# Designing a minibinder for an Onchocerca GrpE protein homolog

Target, the GrpE protein homolog from Onchocerca: FFFQVADILDLAVGAVKKEDLDNNASLKNLFEGLEMTRTVLQKTFVKHGLKQISPEGEKFDPVLHEAVFQIPKDQAKFESGRVAQVIKIGYALQNRPIRAAKVGVVQ

Starting minibinder: SLEEDEELERELRRALREFRRQVRIQYRILERLRRRGKITERQYRAFRRALRVLLREGEEMFELVIRIIRELRRARERAAAAAQ

Structure prediction before any mutation:
Amino acid sequence: FFFQVADILDLAVGAVKKEDLDNNASLKNLFEGLEMTRTVLQKTFVKHGLKQISPEGEKFDPVLHEAVFQIPKDQAKFESGRVAQVIKIGYALQNRPIRAAKVGVVQ
Amino acid sequence: SLEEDEELERELRRALREFRRQVRIQYRILERLRRRGKITERQYRAFRRALRVLLREGEEMFELVIRIIRELRRARERAAAAAQ
């Protein structure tokens, strides 16, 4: 969720060069307004107890994580049963998972 | 508590209204800049897409969080009634 929003805002800004922002006050103000809006959104949810679930290297926990594939132990940098990589970040609200992290798990 | 959950929901609904208002302000600025030739069509489309995604993702997160808080409140109300 937050990564997708940040990625799209970065892509939108990537359609403009830094020199364009320096030479166009209207475009710079628009970019700053977008960033402020994103920041306020992020701070609002953090203030209300939203936390990310990004469990690379942690033990797999079926309450917090959804395993979507497995990686053989001989190709992994973590022990069997640990999260090898995070495909999609999850979220918890006041310690209750509202979206499980989608992960690959070490066999 | 029930009272804390009701206040939290009201705060989040107020924050959602303010978020929508800020996005609308950015849309108005974006459209004005295009009409006045202050940005290229490529820049306009990129920022319009970014605003659309920001609005959609923000609304979805607000609705999800508010739904969870309401479900927790209802569960506490049922537990309190059962203890009577």

All structures and binding outcomes here come from computation, and none from measurement.

## Step 1

Problem: Before the binder changes E11->K and F47->N go on the order sheet, do they hurt binding?

Solution: Yes, predicted binding suffers badly. In the starting design, E11 rests against target H48, and F47 sits among target L27, L30, F31 and L34. The variant cannot be placed reliably. A small polar amide probably suits that greasy patch poorly, though the charge reversal may contribute too. The starting design remains the current lead.

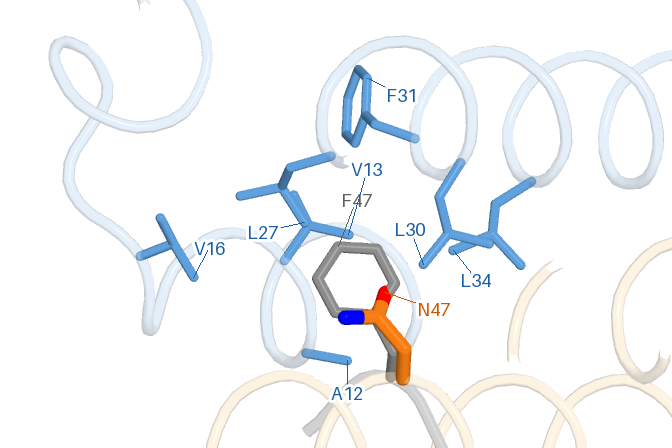
F47->N beside target L27, L30, F31 and L34, with the old side chain gray, the new one orange and target residues blue. Throughout, dashed lines are the polar contacts of just the one model drawn; the text follows the consensus of the predictions, so the two can differ.

## Step 2

Problem: How would L12->R and E57->D change the interaction with the target?

Solution: They would weaken it, by prediction. Binder L12 lies against target H48, and binder E57 reaches target F1 and V5. With no dependable structure for the variant, one can only infer that arginine adds an awkward charge or that aspartate is too short. Both changes are dropped.

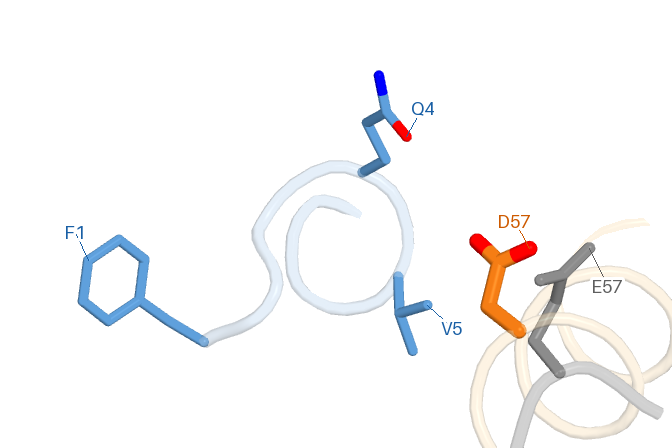
E57->D near target F1, Q4 and V5.

## Step 3

Problem: With L12->W and L72->M, is binding tightened or loosened?

Solution: Seemingly neither, in the prediction. Tryptophan keeps leucine's contact with target H48 and extends to F45, L50 and L93. Methionine only grazes target R96, which L72 leans on, and binder L64 loses target I98. Gains and losses may cancel. The current lead stays.

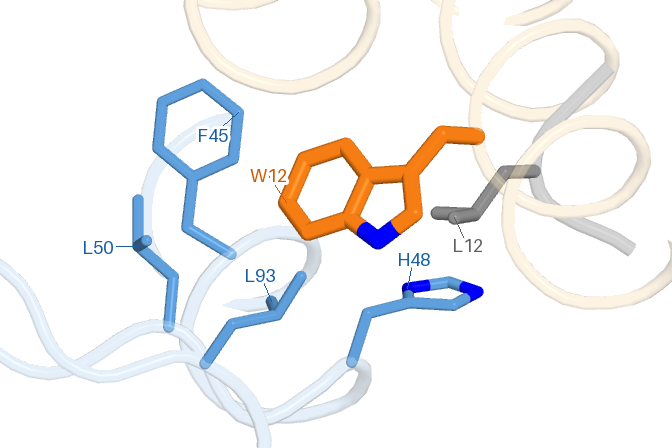
L12->W with target F45, H48, L50 and L93.

## Step 4

Problem: What does F47->M do to binding?

Solution: It weakens predicted binding, and the variant's position on the target is uncertain. This change comes alone, so the loss belongs to binder position 47. Methionine is hydrophobic, but its flexible chain probably cannot replace a broad, flat ring among target L27, L30, F31 and L34. F47 is retained.

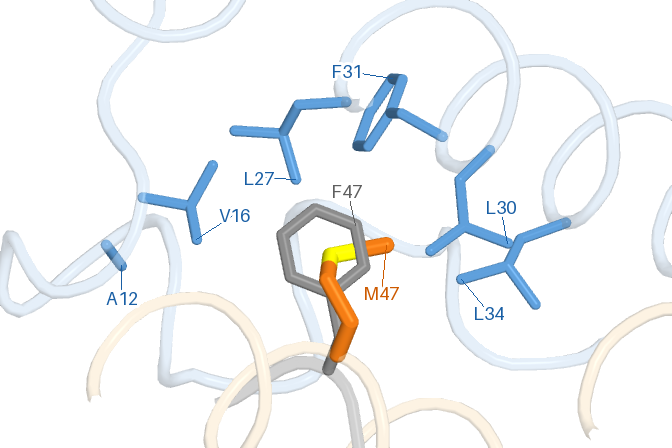
F47->M amid target L27, L30, F31 and L34.

## Step 5

Problem: Would ordering F47->L with L54->A cost any binding?

Solution: Yes, a great deal is predicted to be lost. Both changes shrink hydrophobic side chains on the binder's second helix: F47 in its patch around target F31, and L54 against target V5 and T37. No trustworthy complex emerges. Unfilled space is a plausible cause, but the blame cannot be divided. Neither change is kept.

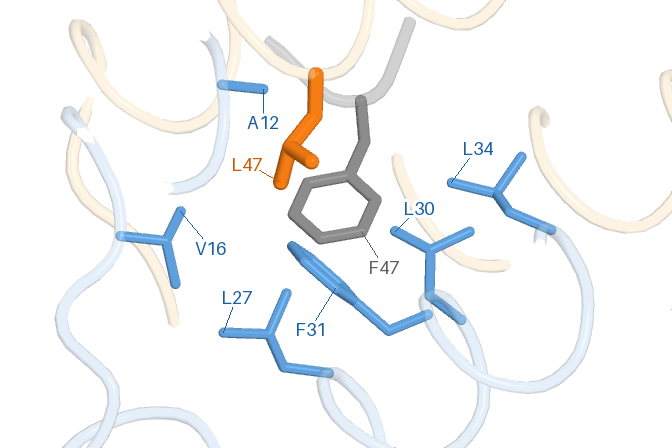
F47->L facing target L27, L30, F31 and L34.

## Step 6

Problem: How would F19->M together with F47->M affect the interaction?

Solution: The prediction is that they would weaken it. Binder F19 covers target T37 and L41, so this pair removes rings from separate parts of the interface, and the resulting placement is unreliable. F47->M already does harm alone, which leaves the effect of F19->M unclear. The current lead is unchanged.

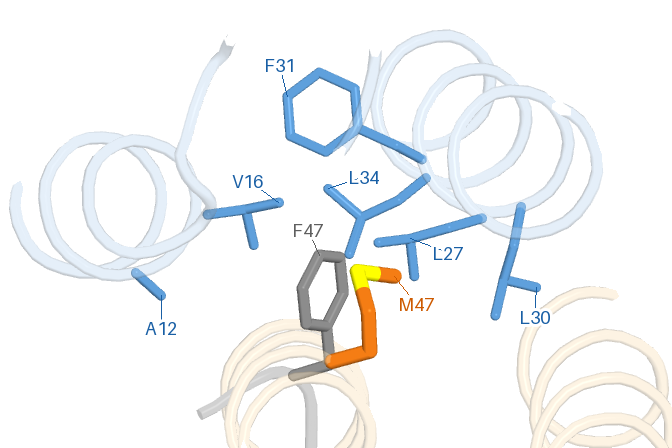
F47->M next to target V16, L27, L30, F31 and L34.

## Step 7

Problem: Do Q26->V and L30->W tighten or loosen binding?

Solution: They loosen it sharply, by the look of the prediction. Binder Q26 lies over target G33, and binder L30 meets the target's own L30. The variant has no well-defined binding position. Tryptophan may crowd these closely spaced helices, and valine is a poorer helix former than glutamine. The pair is discarded.

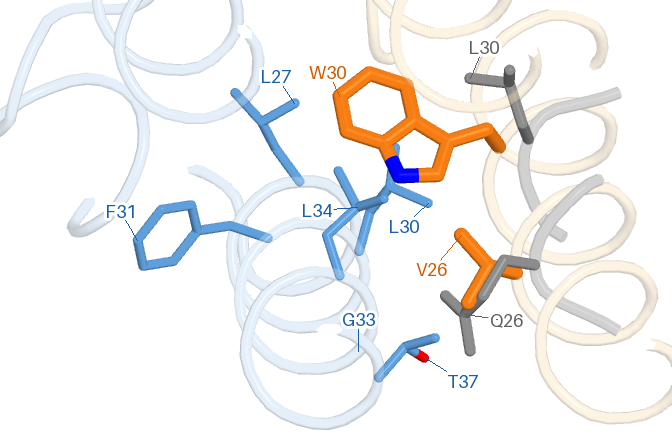
Q26->V and L30->W laid onto the earlier design's pose, near target L30, G33 and L34.

## Step 8

Problem: What do Q26->L and L30->I do to binding?

Solution: They greatly weaken predicted binding. The same binder positions, opposite target G33 and L30, receive moderately sized hydrophobic side chains, yet the complex cannot be modelled with confidence. Isoleucine matches leucine in size, so shape may matter, but the old contacts do not explain so large a loss. The current lead stands.

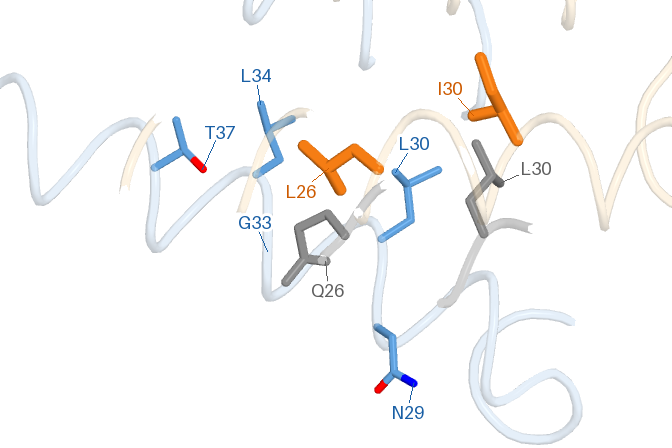
Q26->L and L30->I opposite target L30, G33 and L34.

## Step 9

Problem: Before L30->V and I68->A are ordered, should we expect binding to suffer?

Solution: No, they are predicted to help. Binder V30 still touches target L30, and binder A68 still touches target I98. Elsewhere, binder A46 loses target A12, and binder E57 slips from target V5. Smaller side chains may let the helices settle more comfortably, although the contacts show no clear cause and neither change is tested alone. Both enter the current lead.

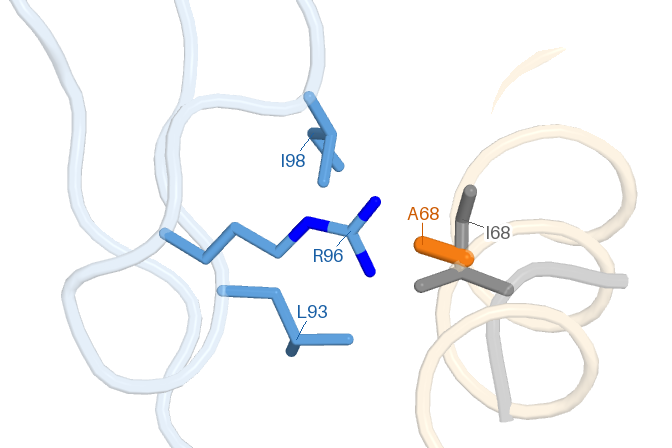
I68->A near target L93, R96 and I98.

## Step 10

Problem: How would L12->M and F47->L alter the interaction?

Solution: They would weaken it in the model. Methionine adds target F45 to the contact with H48. Leucine at 47 keeps target L27, L30 and F31 but loses V16, which phenylalanine reaches in the current lead. Binder Q43 gains a hydrogen bond to target D20 while leaving L27. Thinner packing around position 47 may outweigh the additions. The pair is set aside.

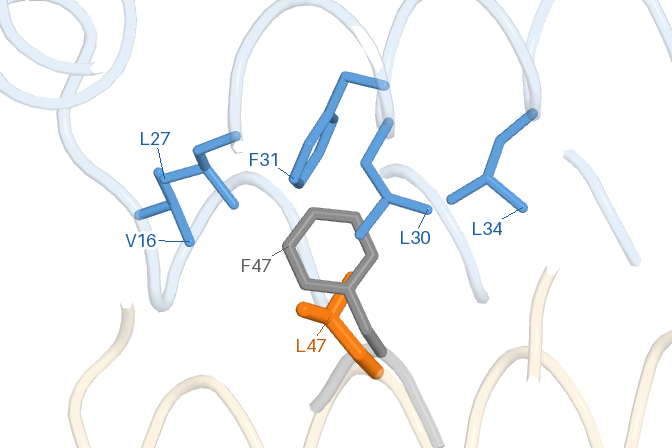
F47->L with target V16, L27, L30, F31 and L34.

## Step 11

Problem: With L54->Y and E57->K, is the binder's hold tightened or loosened?

Solution: It looks much looser in the prediction. Binder L54 sits against target T37, while binder E57 only brushes target Q4 and V5. The variant yields no credible arrangement. Tyrosine may be too bulky here, and lysine reverses a charge not far from target R38. The current lead keeps L54 and E57.

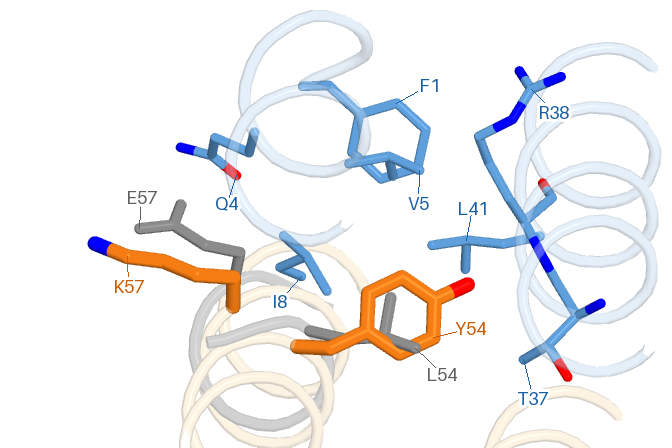
L54->Y and E57->K near target Q4, V5, T37 and R38.

## Step 12

Problem: What does Q22->R do to binding?

Solution: It strengthens predicted binding. Binder Q22 hardly reaches target T37, whereas arginine lies against target V40. No salt bridge appears, so the benefit probably comes from the long side chain covering a hydrophobic spot, with its charged tip free to face water. R22 joins the current lead.

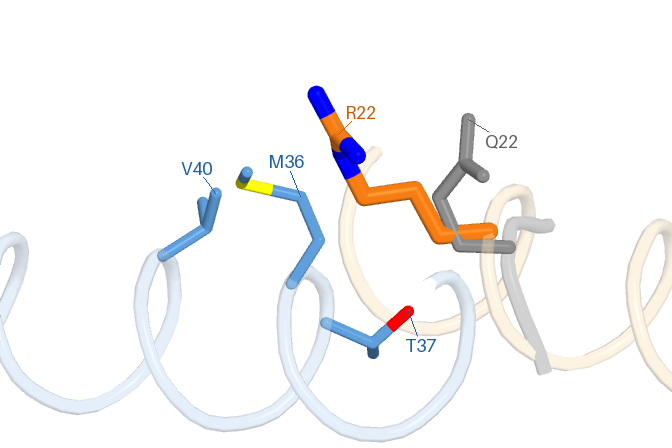
Q22->R beside target M36, T37 and V40.

## Step 13

Problem: If L51->F goes on the order sheet, is binding at risk?

Solution: No, the predicted effect is essentially neutral. Phenylalanine keeps leucine's contact with target L34 and adds G33, while binder A50 picks up target L34 and binder F62 picks up T44. The site seems to accept a ring without rewarding it. The current lead retains L51.

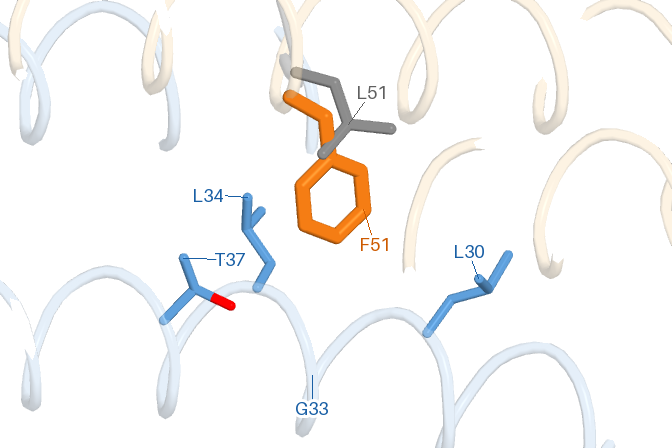
L51->F near target L30, G33, L34 and T37.

## Step 14

Problem: How would F47->L on its own change the interaction?

Solution: It is predicted to weaken it severely. Leucine holds target L30 and F31 but lets go of L27 and L34. Binder L33, Q43 and L54 also lose their contacts with target L30, L27 and T37, respectively, despite some new contacts nearby. The ring apparently spans this patch and steadies the surrounding interface, which fits every replacement tried here. F47 stays.

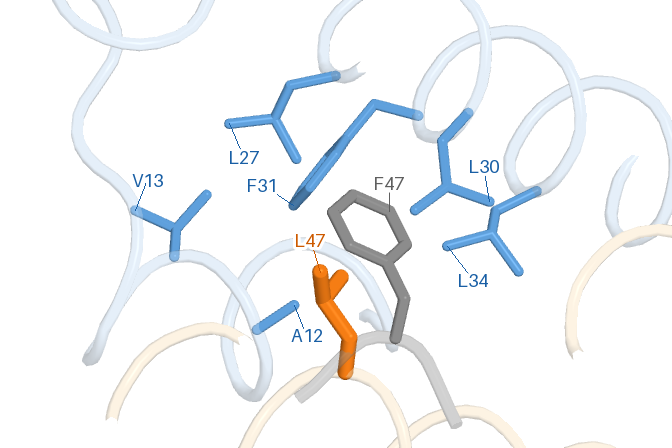
F47->L among target L27, L30, F31 and L34.

## Step 15

Problem: With Q26->L alone, is binding tightened or loosened?

Solution: Neither, as far as the prediction shows. Leucine lies over target G33 just as glutamine does, and glycine offers no side chain to grip. This casts suspicion on L30->I in step 8, although that step starts from a different design. Q26 remains in the current lead.

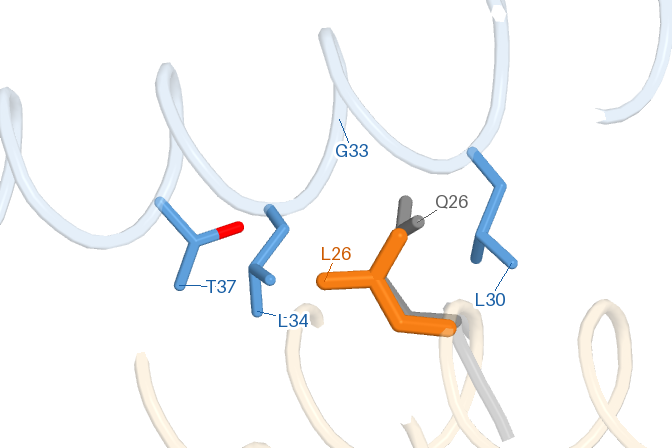
Q26->L over target G33, with L30, L34 and T37 nearby.

## Step 16

Problem: What do V65->M and L72->Y do to binding?

Solution: They strengthen it, according to the model. Methionine touches target F45, L50 and L93, as valine does, and may fill that space better. Tyrosine keeps the contact with target R96 and adds a hydrogen bond to the backbone of target P97, something leucine's side chain cannot do. Binder D5 also forms a salt bridge with target R96 and binder L8 reaches target L93, while binder F19 loses target T37. The credit belongs to the pair, and both changes pass into the current lead.

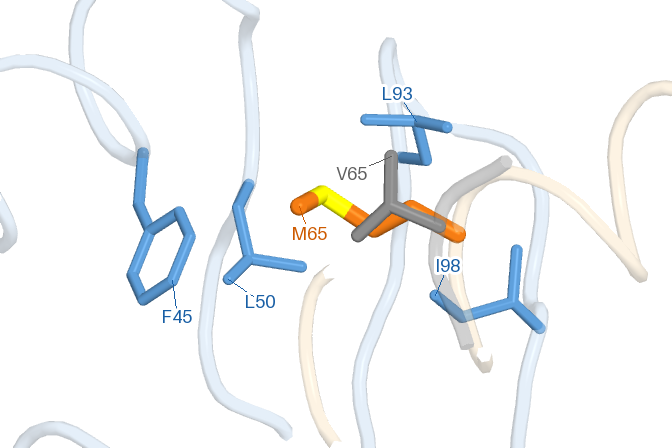
V65->M with target F45, L50, L93 and I98.

## Step 17

Problem: Before ordering F19->Y and V53->W, do we expect them to hurt binding?

Solution: No, predicted binding holds about steady. Tyrosine rests on target L41 like the phenylalanine it replaces, with no new hydrogen bond. Tryptophan keeps valine's contact with target I8 and adds F3. The extra bulk seems tolerated but brings no evident gain, so the current lead is kept.

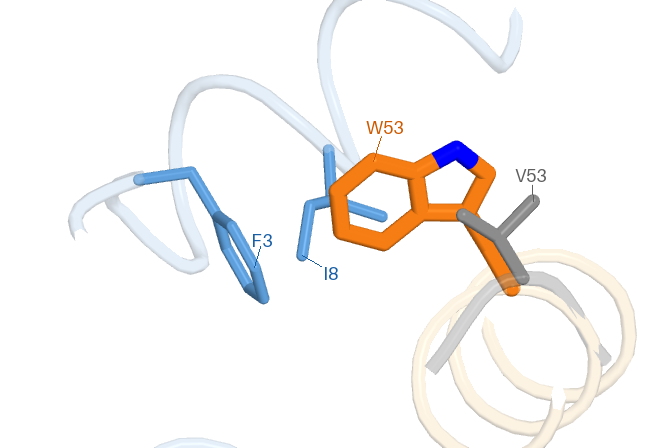
V53->W beside target F3 and I8.

## The resulting design

The best design overall comes from step 16 and carries Q22->R, L30->V, V65->M, I68->A and L72->Y. It is predicted to bind far better than the starting design, and its interface is modelled with confidence.

Final sequence: SLEEDEELERELRRALREFRRRVRIQYRIVERLRRRGKITERQYRAFRRALRVLLREGEEMFELMIRAIREYRRARERAAAAAQ

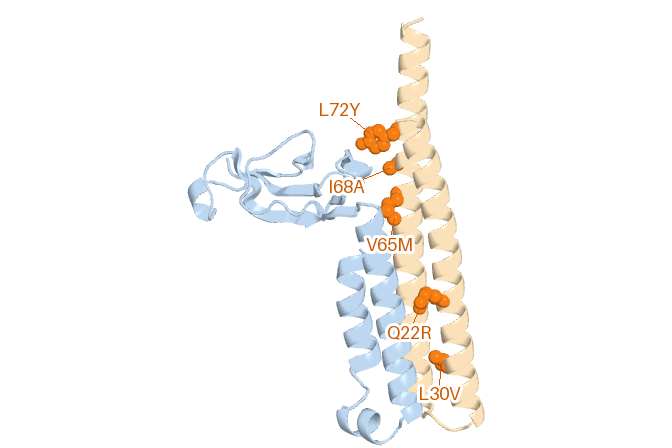
The whole final complex, with the target pale blue, the binder pale orange and side chains that differ from the start as orange spheres.

## What this target wants from a binder

The predictions favor a largely hydrophobic interface, with the clearest requirement at binder position 47: phenylalanine spanning target V16, L27, L30, F31 and L34. Nearby, they favor a compact valine at binder 30 and retaining leucine at 54, against target T37 and R38. The long arginine at 22 is favored for its reach to target V40.

Further along, binder M61, F62 and M65 gather around target F45, with F19 on target L41. The favored combination includes methionine at 65, a small alanine at 68 against target I98, and tyrosine at 72 to lie on target R96 and hydrogen bond to the P97 backbone. These choices, like V30, are supported only as members of pairs. Binder D5 supplies a counter-charge for target R96, whereas binder R76 puts a like charge near it, an untested possible drawback.

Above all, the predictions argue against smaller, flexible or polar replacements for F47. Paired changes also counsel caution with tryptophan or isoleucine at binder 30, alanine or tyrosine at 54, arginine at 12, lysine at 11, and aspartate or lysine at 57. Larger rings at 12, 51 and 53 add contacts without a predicted gain in the variants tried, so touching more of this target is not enough.